A tryptophan lay on one of the target's helices, a broad aromatic surface in a site otherwise rich in arginines. The target was a HEPN domain-containing protein, and the binder was a helical minibinder of 66 residues.

The target's sequence: MKKETHLKAFEEHRTVIDWSIDRGIKDSQRILGLHTSRGIIELLSAYLHKINKIDSGVQINHRWFKSEKVYDRLPDFPNKKTIFSKMIDLENASEKLSYGSEKSEKEIKNAIKLFNQLEKTIKELMKNEK

The starting binder: SRKEKITENMKKAARKYVKALKFSLRETKRLVEEGDFEDALEVFLVFVDLVRLFEEDIEKTIRELS

Every structure and outcome here was computed, and no affinity was ever measured. At the start, the binder's first helix ran past the target's Trp19, Val16 and Glu12, while its second faced Arg23, Arg30, Ile31, Leu34 and Arg38. Each round edited the binder and compared the result with the reference, the best design up to that point.

We begin with p.Leu31Met/p.Leu45His. Binder Leu31 only grazed target Arg38, and Leu45, on the second helix, rested against target Arg30. The predicted verdict on binding was neutral, and the reference stayed. Methionine grazed Arg38 just as lightly, and histidine still leaned on Arg30, so each seemed to do much the same job as its predecessor.

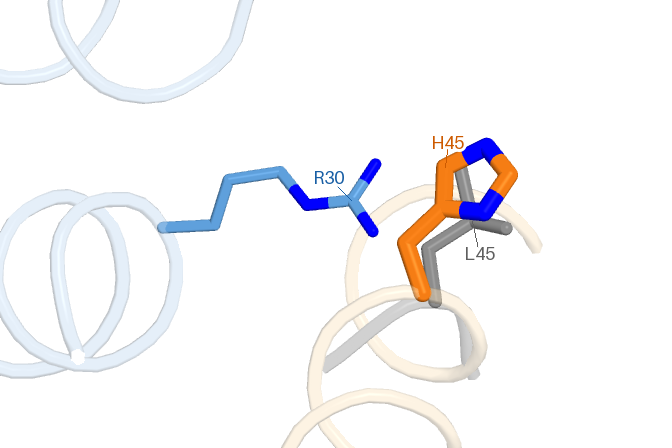
The p.Leu45His edit beside target Arg30, with the old side chain gray, the new one orange and target residues blue. These views use one predicted model apiece and draw its polar contacts as dashes; the description keeps to bonds found in a majority of the models.

Next came p.Arg26Lys/p.Asp49Trp. Binder Arg26 had formed a salt bridge with target Glu12, while Asp49 bridged to target Arg30 and touched Ile31. Predicted binding after these edits was sharply reduced, and they were dropped. The variant could not be placed reliably on the target. Lysine kept its charge, so a bulky, neutral tryptophan replacing an arginine's partner was the likelier culprit, though neither edit was tested alone.

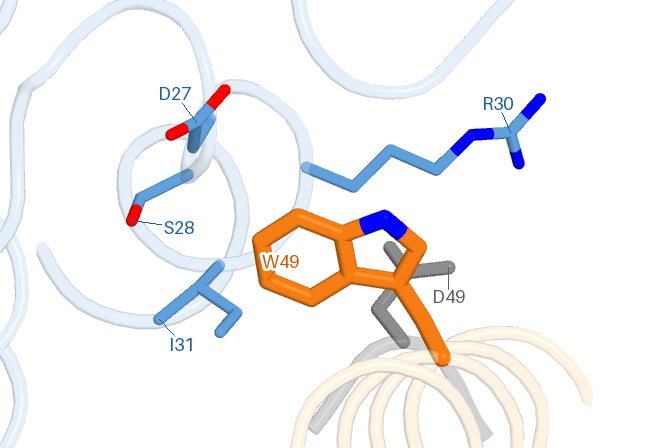
The p.Asp49Trp edit with target Asp27, Ser28, Arg30 and Ile31.

Round three brought p.Phe23Lys/p.Asp57Tyr. The binder's Phe23 ring had nestled against target Glu12, His13 and His35, and Asp57 had paired with target Arg23. What these edits did to predicted binding was weaken it greatly. No trustworthy arrangement of the complex emerged. Losing an aromatic ring beside the histidines and losing a salt bridge were both plausible causes.

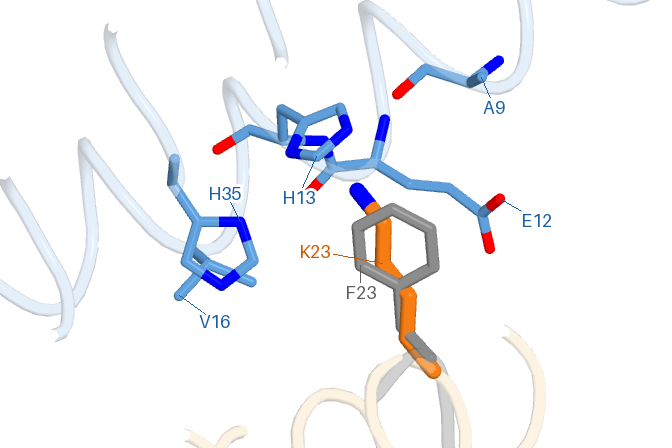
The p.Phe23Lys variant laid onto the earlier design's pose, with target Glu12, His13, Val16 and His35.

Then came p.Tyr17Thr/p.Arg26Gly, both on the first helix. Binder Tyr17 had lain against target Trp19 and hydrogen-bonded to Arg23, and Arg26 had held target Glu12. Modelled binding with this pair worsened. Threonine made a hydrogen bond to Trp19 but gave up the packing and the reach to Arg23. Glycine made no lasting contact, and it tends to loosen helices too, so either edit could have contributed.

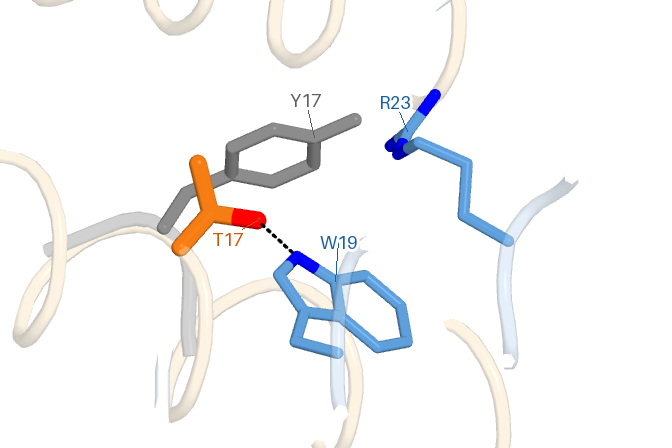
The p.Tyr17Thr edit with target Trp19 and Arg23.

With p.Phe23His/p.Asp49Arg, the binder gave up its phenyl ring beside the target's histidines and its acid beside target Arg30. The predicted association was strongly disfavored relative to the reference, and the binding geometry was left uncertain. Histidine is smaller and more polar than phenylalanine, and the new arginine would presumably have been repelled by Arg30.

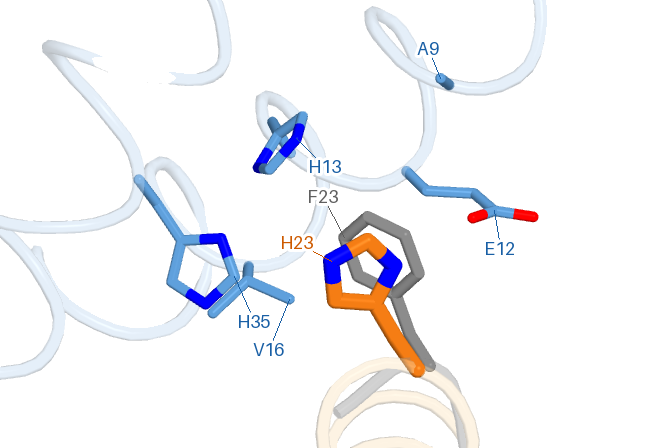
The p.Phe23His edit with target Glu12, His13, Val16 and His35.

Round six tried p.Asp39Leu/p.Glu42Arg on the second helix. Binder Asp39 had bridged to target Arg38 and Arg63 and hydrogen-bonded to His62, while Glu42 engaged target Arg38 and Tyr99. The computed verdict was unfavorable. Leucine merely rested against Arg38 and His62. The new arginine found target Glu91, Ser94 and their neighbors but came near the positive Lys66, and the first helix lost contacts with target Thr15, Val16 and Trp19. The new partners apparently did not repay the removal of acids from a basic patch.

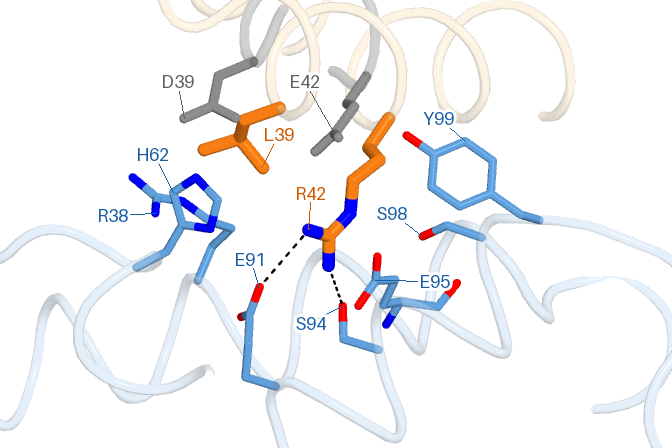
The p.Glu42Arg and p.Asp39Leu edits with target Arg38, His62, Glu91, Ser94 and Tyr99.

In p.Tyr17Trp/p.Val46Met, the outgoing binder residues were the tyrosine touching target Trp19 and Arg23, and a valine tucked against target Arg30, Ile31 and Leu34. Predicted binding afterwards was much reduced, with no dependable placement on the target. Both replacements were larger, so crowding was a reasonable guess, and tryptophan also lacked the hydroxyl that tyrosine could offer Arg23.

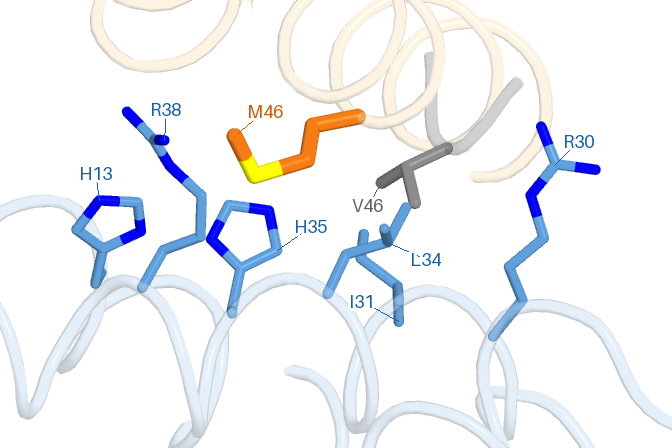
The p.Val46Met edit with target Arg30, Ile31, Leu34 and His35.

Round eight was p.Glu38Arg/p.Leu45Gln. Binder Glu38 had no persistent partner on the target, and Leu45 lay against target Arg30. The effect on predicted binding was to strengthen it, and this design became the reference. The binder's new Arg38 had no regular partner either, and glutamine only brushed target Arg30, so the contacts did not explain the gain.

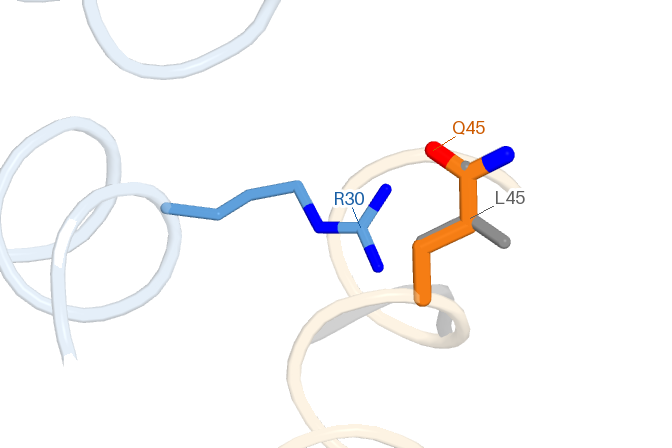
The p.Leu45Gln edit with target Arg30.

On that background came p.Arg26Tyr/p.Glu42Tyr, replacing the binder's salt bridges to target Glu12 and Arg38, along with a hydrogen bond to target Tyr99. Modelled binding worsened greatly, and the reference stood. Tyr26 found no stable partner, while Tyr42 simply lay against Tyr99. Binder Asp39 also lost its bridge to target Arg38, although binder Glu27 picked one up. Aromatic bulk seemed a poor substitute for matched charges here.

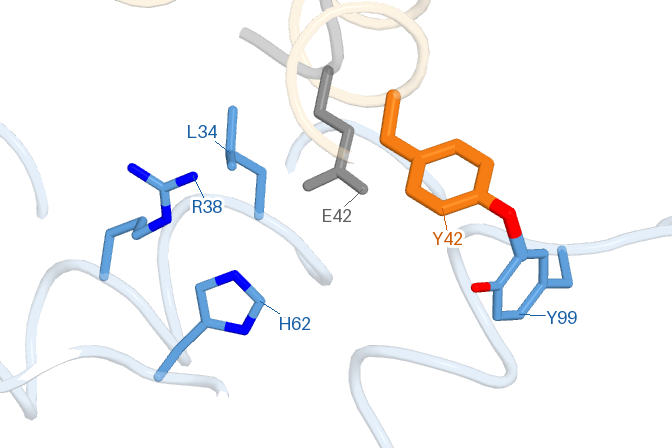
The p.Glu42Tyr edit with target Leu34, Arg38, His62 and Tyr99.

Round ten made p.Ala20Met/p.Leu31Asn on the first helix. Binder Ala20 had touched target Val16, and Leu31 had skimmed target Arg38. The predicted association was favored over the reference, and both edits were carried forward. Methionine spanned Val16 and Trp19, and asparagine hydrogen-bonded to Arg38, which neither leucine nor methionine had done from that position. Fuller hydrophobic contact and the new polar bond could each have helped.

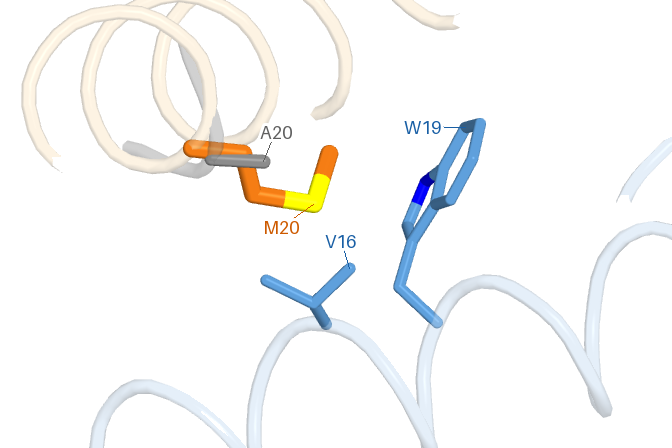
The p.Ala20Met edit with target Val16 and Trp19.

Then came p.Asp39Ser/p.Leu50Phe. Binder Asp39 sat among target Arg38, His62 and Arg63, and Leu50 now touched target Trp19 and Ile31. The computed verdict was strongly unfavorable. Serine kept a backbone hydrogen bond to Arg38 and hydrogen-bonded to Arg63, but the salt bridges and the His62 contacts were gone. Phenylalanine additionally reached Val16. As in round six, the missing charge at position 39 was a likely cost, though the larger ring may also have fitted poorly.

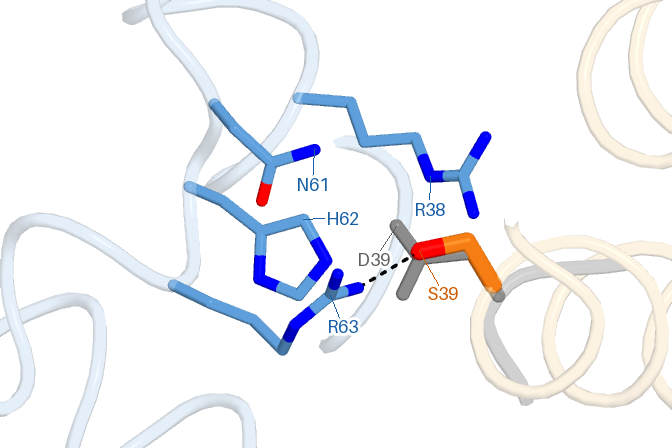
The p.Asp39Ser edit with target Arg38, Asn61, His62 and Arg63.

Round twelve tested p.Phe23Leu/p.Asp57Glu, at the binder's ring against target Glu12, His13 and His35 and its bridge to target Arg23. Expected binding after the pair was sharply reduced. Leucine kept Glu12 but lost both histidines, and glutamate made only glancing contact with Arg23. Both swaps preserved chemical class, which suggested that shape or length mattered in at least one of these places.

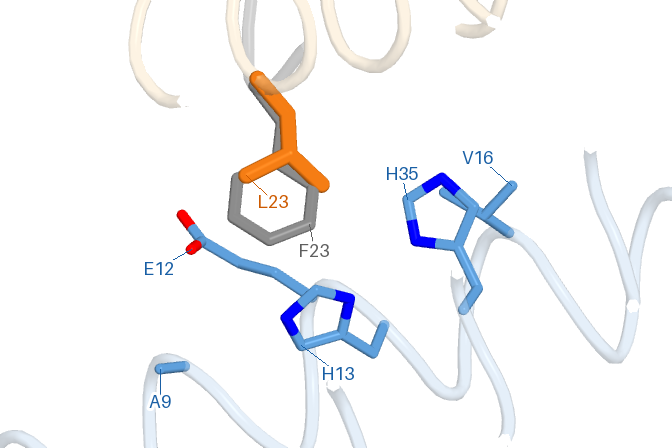
The p.Phe23Leu edit with target Glu12, His13, Val16 and His35.

Next was p.Lys16Tyr/p.Leu53Asp. Binder Lys16 was only lightly touching target Trp19, while Leu53 lay against Trp19 and Arg23. What this did to modelled binding was weaken it greatly. Tyrosine settled against Trp19 and aspartate bridged to Arg23, but binder Glu56 lost its own bridge to that arginine, and Asp49 left target Ile31. An extra acid near the binder's Glu56 and Asp57 and the target's Asp27 may have concentrated too much negative charge.

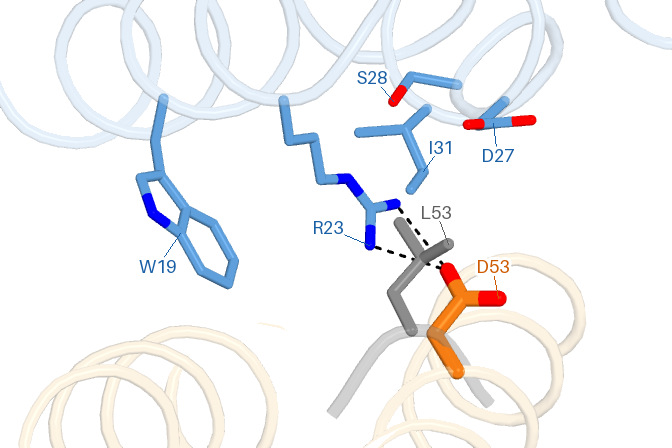
The p.Leu53Asp edit with target Trp19, Arg23, Asp27 and Ile31.

Round fourteen combined p.Glu42Tyr/p.Asp57Pro. In this reference, binder Glu42 touched and hydrogen-bonded to target Tyr99, and Asp57 paired with target Arg23. Predicted binding with them worsened. Tyrosine again kept the contact with Tyr99 without the hydrogen bond. Proline had no lasting partner, and binder Tyr17 lost its bond to Arg23 as well. The lost polar contacts, perhaps with a helix distorted by proline, could account for the result.

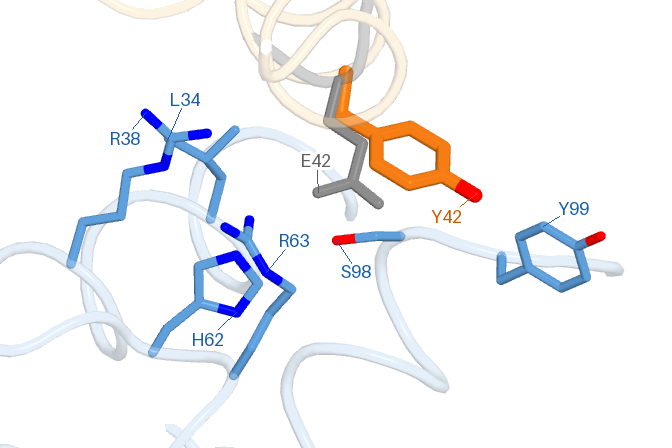
The p.Glu42Tyr edit with target Arg38, His62, Arg63 and Tyr99.

With p.Glu27Asp/p.Arg38Ile, we turn to the margins. Binder Glu27 just grazed the target's Arg38, and the binder's own Arg38 just grazed target Tyr99. The modelled association was disfavored relative to the reference. Aspartate brushed target His13, and isoleucine had no consistent contact. Binder Asn31 lost its hydrogen bond to target Arg38, and Asp39 no longer rested against His62, so the cost may have been indirect.

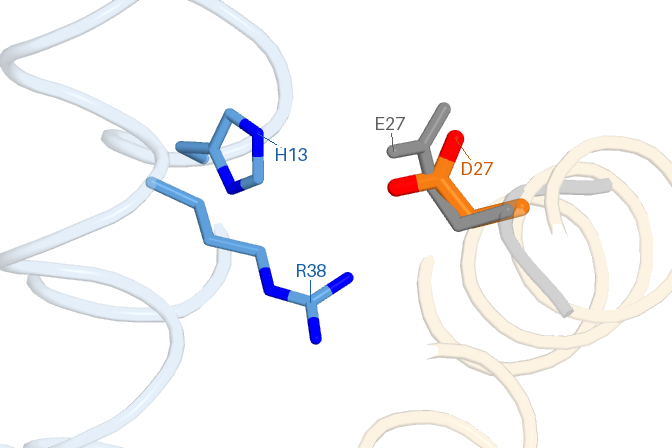
The p.Glu27Asp edit with target His13 and Arg38.

Round sixteen introduced p.Ala14Val/p.Leu53Asn. Binder Ala14, on the first helix, had no regular contact with the target, and Leu53 lay against target Trp19 and Arg23. The predicted verdict was favorable, making this the new reference. Asparagine lay along Arg23 and hydrogen-bonded to it, including through the backbone. Valine still had no partner, but nearby Ala13 regained contact with Trp19, and Tyr17 added a hydrogen bond to it. A neutral amide plausibly suited Arg23 without adding charge, though valine may have helped indirectly.

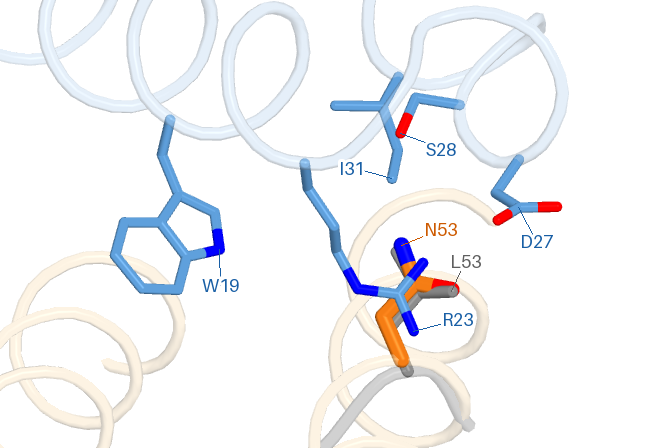
The p.Leu53Asn edit with target Trp19, Arg23, Asp27 and Ile31.

Then p.Asn53Asp/p.Asp57Asn exchanged the binder's amide and acid, which had held target Arg23 by hydrogen bonds and a salt bridge respectively. Computed binding after the exchange was greatly reduced. Asp53 bridged to Arg23 and touched Trp19, but Asn57 made no durable contact, Ala13 left Trp19, and Tyr17 lost its hydrogen bonds to both target residues. Net charge was unchanged, so its placement seemed to matter.

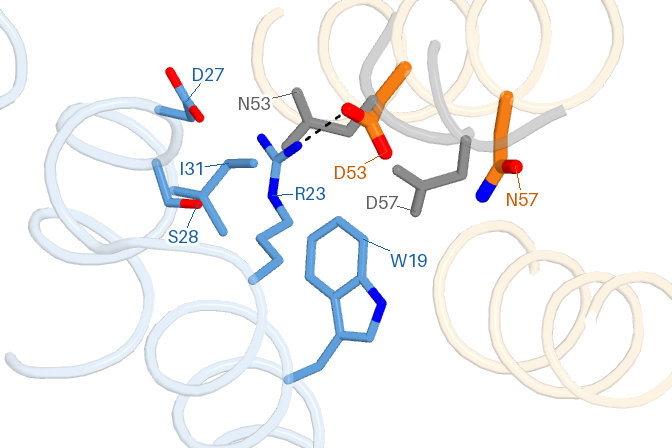
The p.Asn53Asp and p.Asp57Asn edits with target Trp19, Arg23 and Asp27.

The best design overall was therefore the one from round sixteen, carrying p.Ala14Val/p.Ala20Met/p.Leu31Asn/p.Glu38Arg/p.Leu45Gln/p.Leu53Asn. It was predicted to bind far better than the start, with a confidently modelled interface.

Its sequence: SRKEKITENMKKAVRKYVKMLKFSLRETKRNVEEGDFRDALEVFQVFVDLVRNFEEDIEKTIRELS

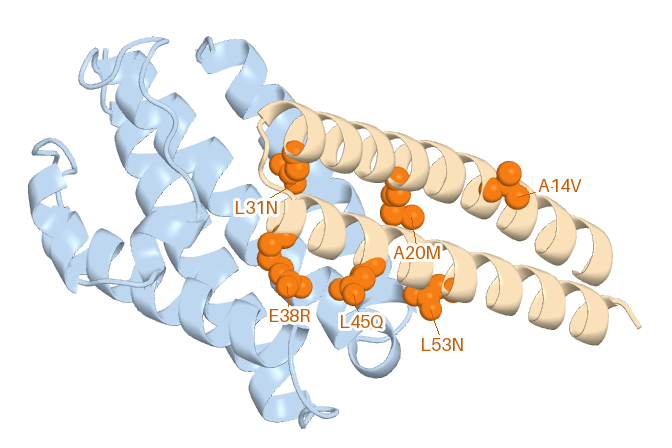
The whole final complex, with the target pale blue, the binder pale orange and the side chains that differ from the start as orange spheres.

So what did this target want from a binder? Because edits came in pairs, the preferences at single positions remained inferences. The predictions favored a close-fitting nonpolar face, with the binder's Tyr17 and Met20 against target Trp19, Phe23 against target His13 and His35, and Val46 and Leu50 over the patch around target Ile31.

Around that face, they favored matched charges: binder Asp39 for target Arg38 and Arg63, Glu42 for target Arg38 and Tyr99, Asp49 for target Arg30, Asp57 for target Arg23, and Arg26 for target Glu12. Neutral amides suited binder positions 31 and 53, where they hydrogen-bonded to target arginines.

The predictions argued against neutralizing or reversing those charges, replacing the Phe23 ring, enlarging binder positions 17, 46 or 50, and putting an acid at position 53, even though it formed a salt bridge. They favored new contacts that left the existing network intact.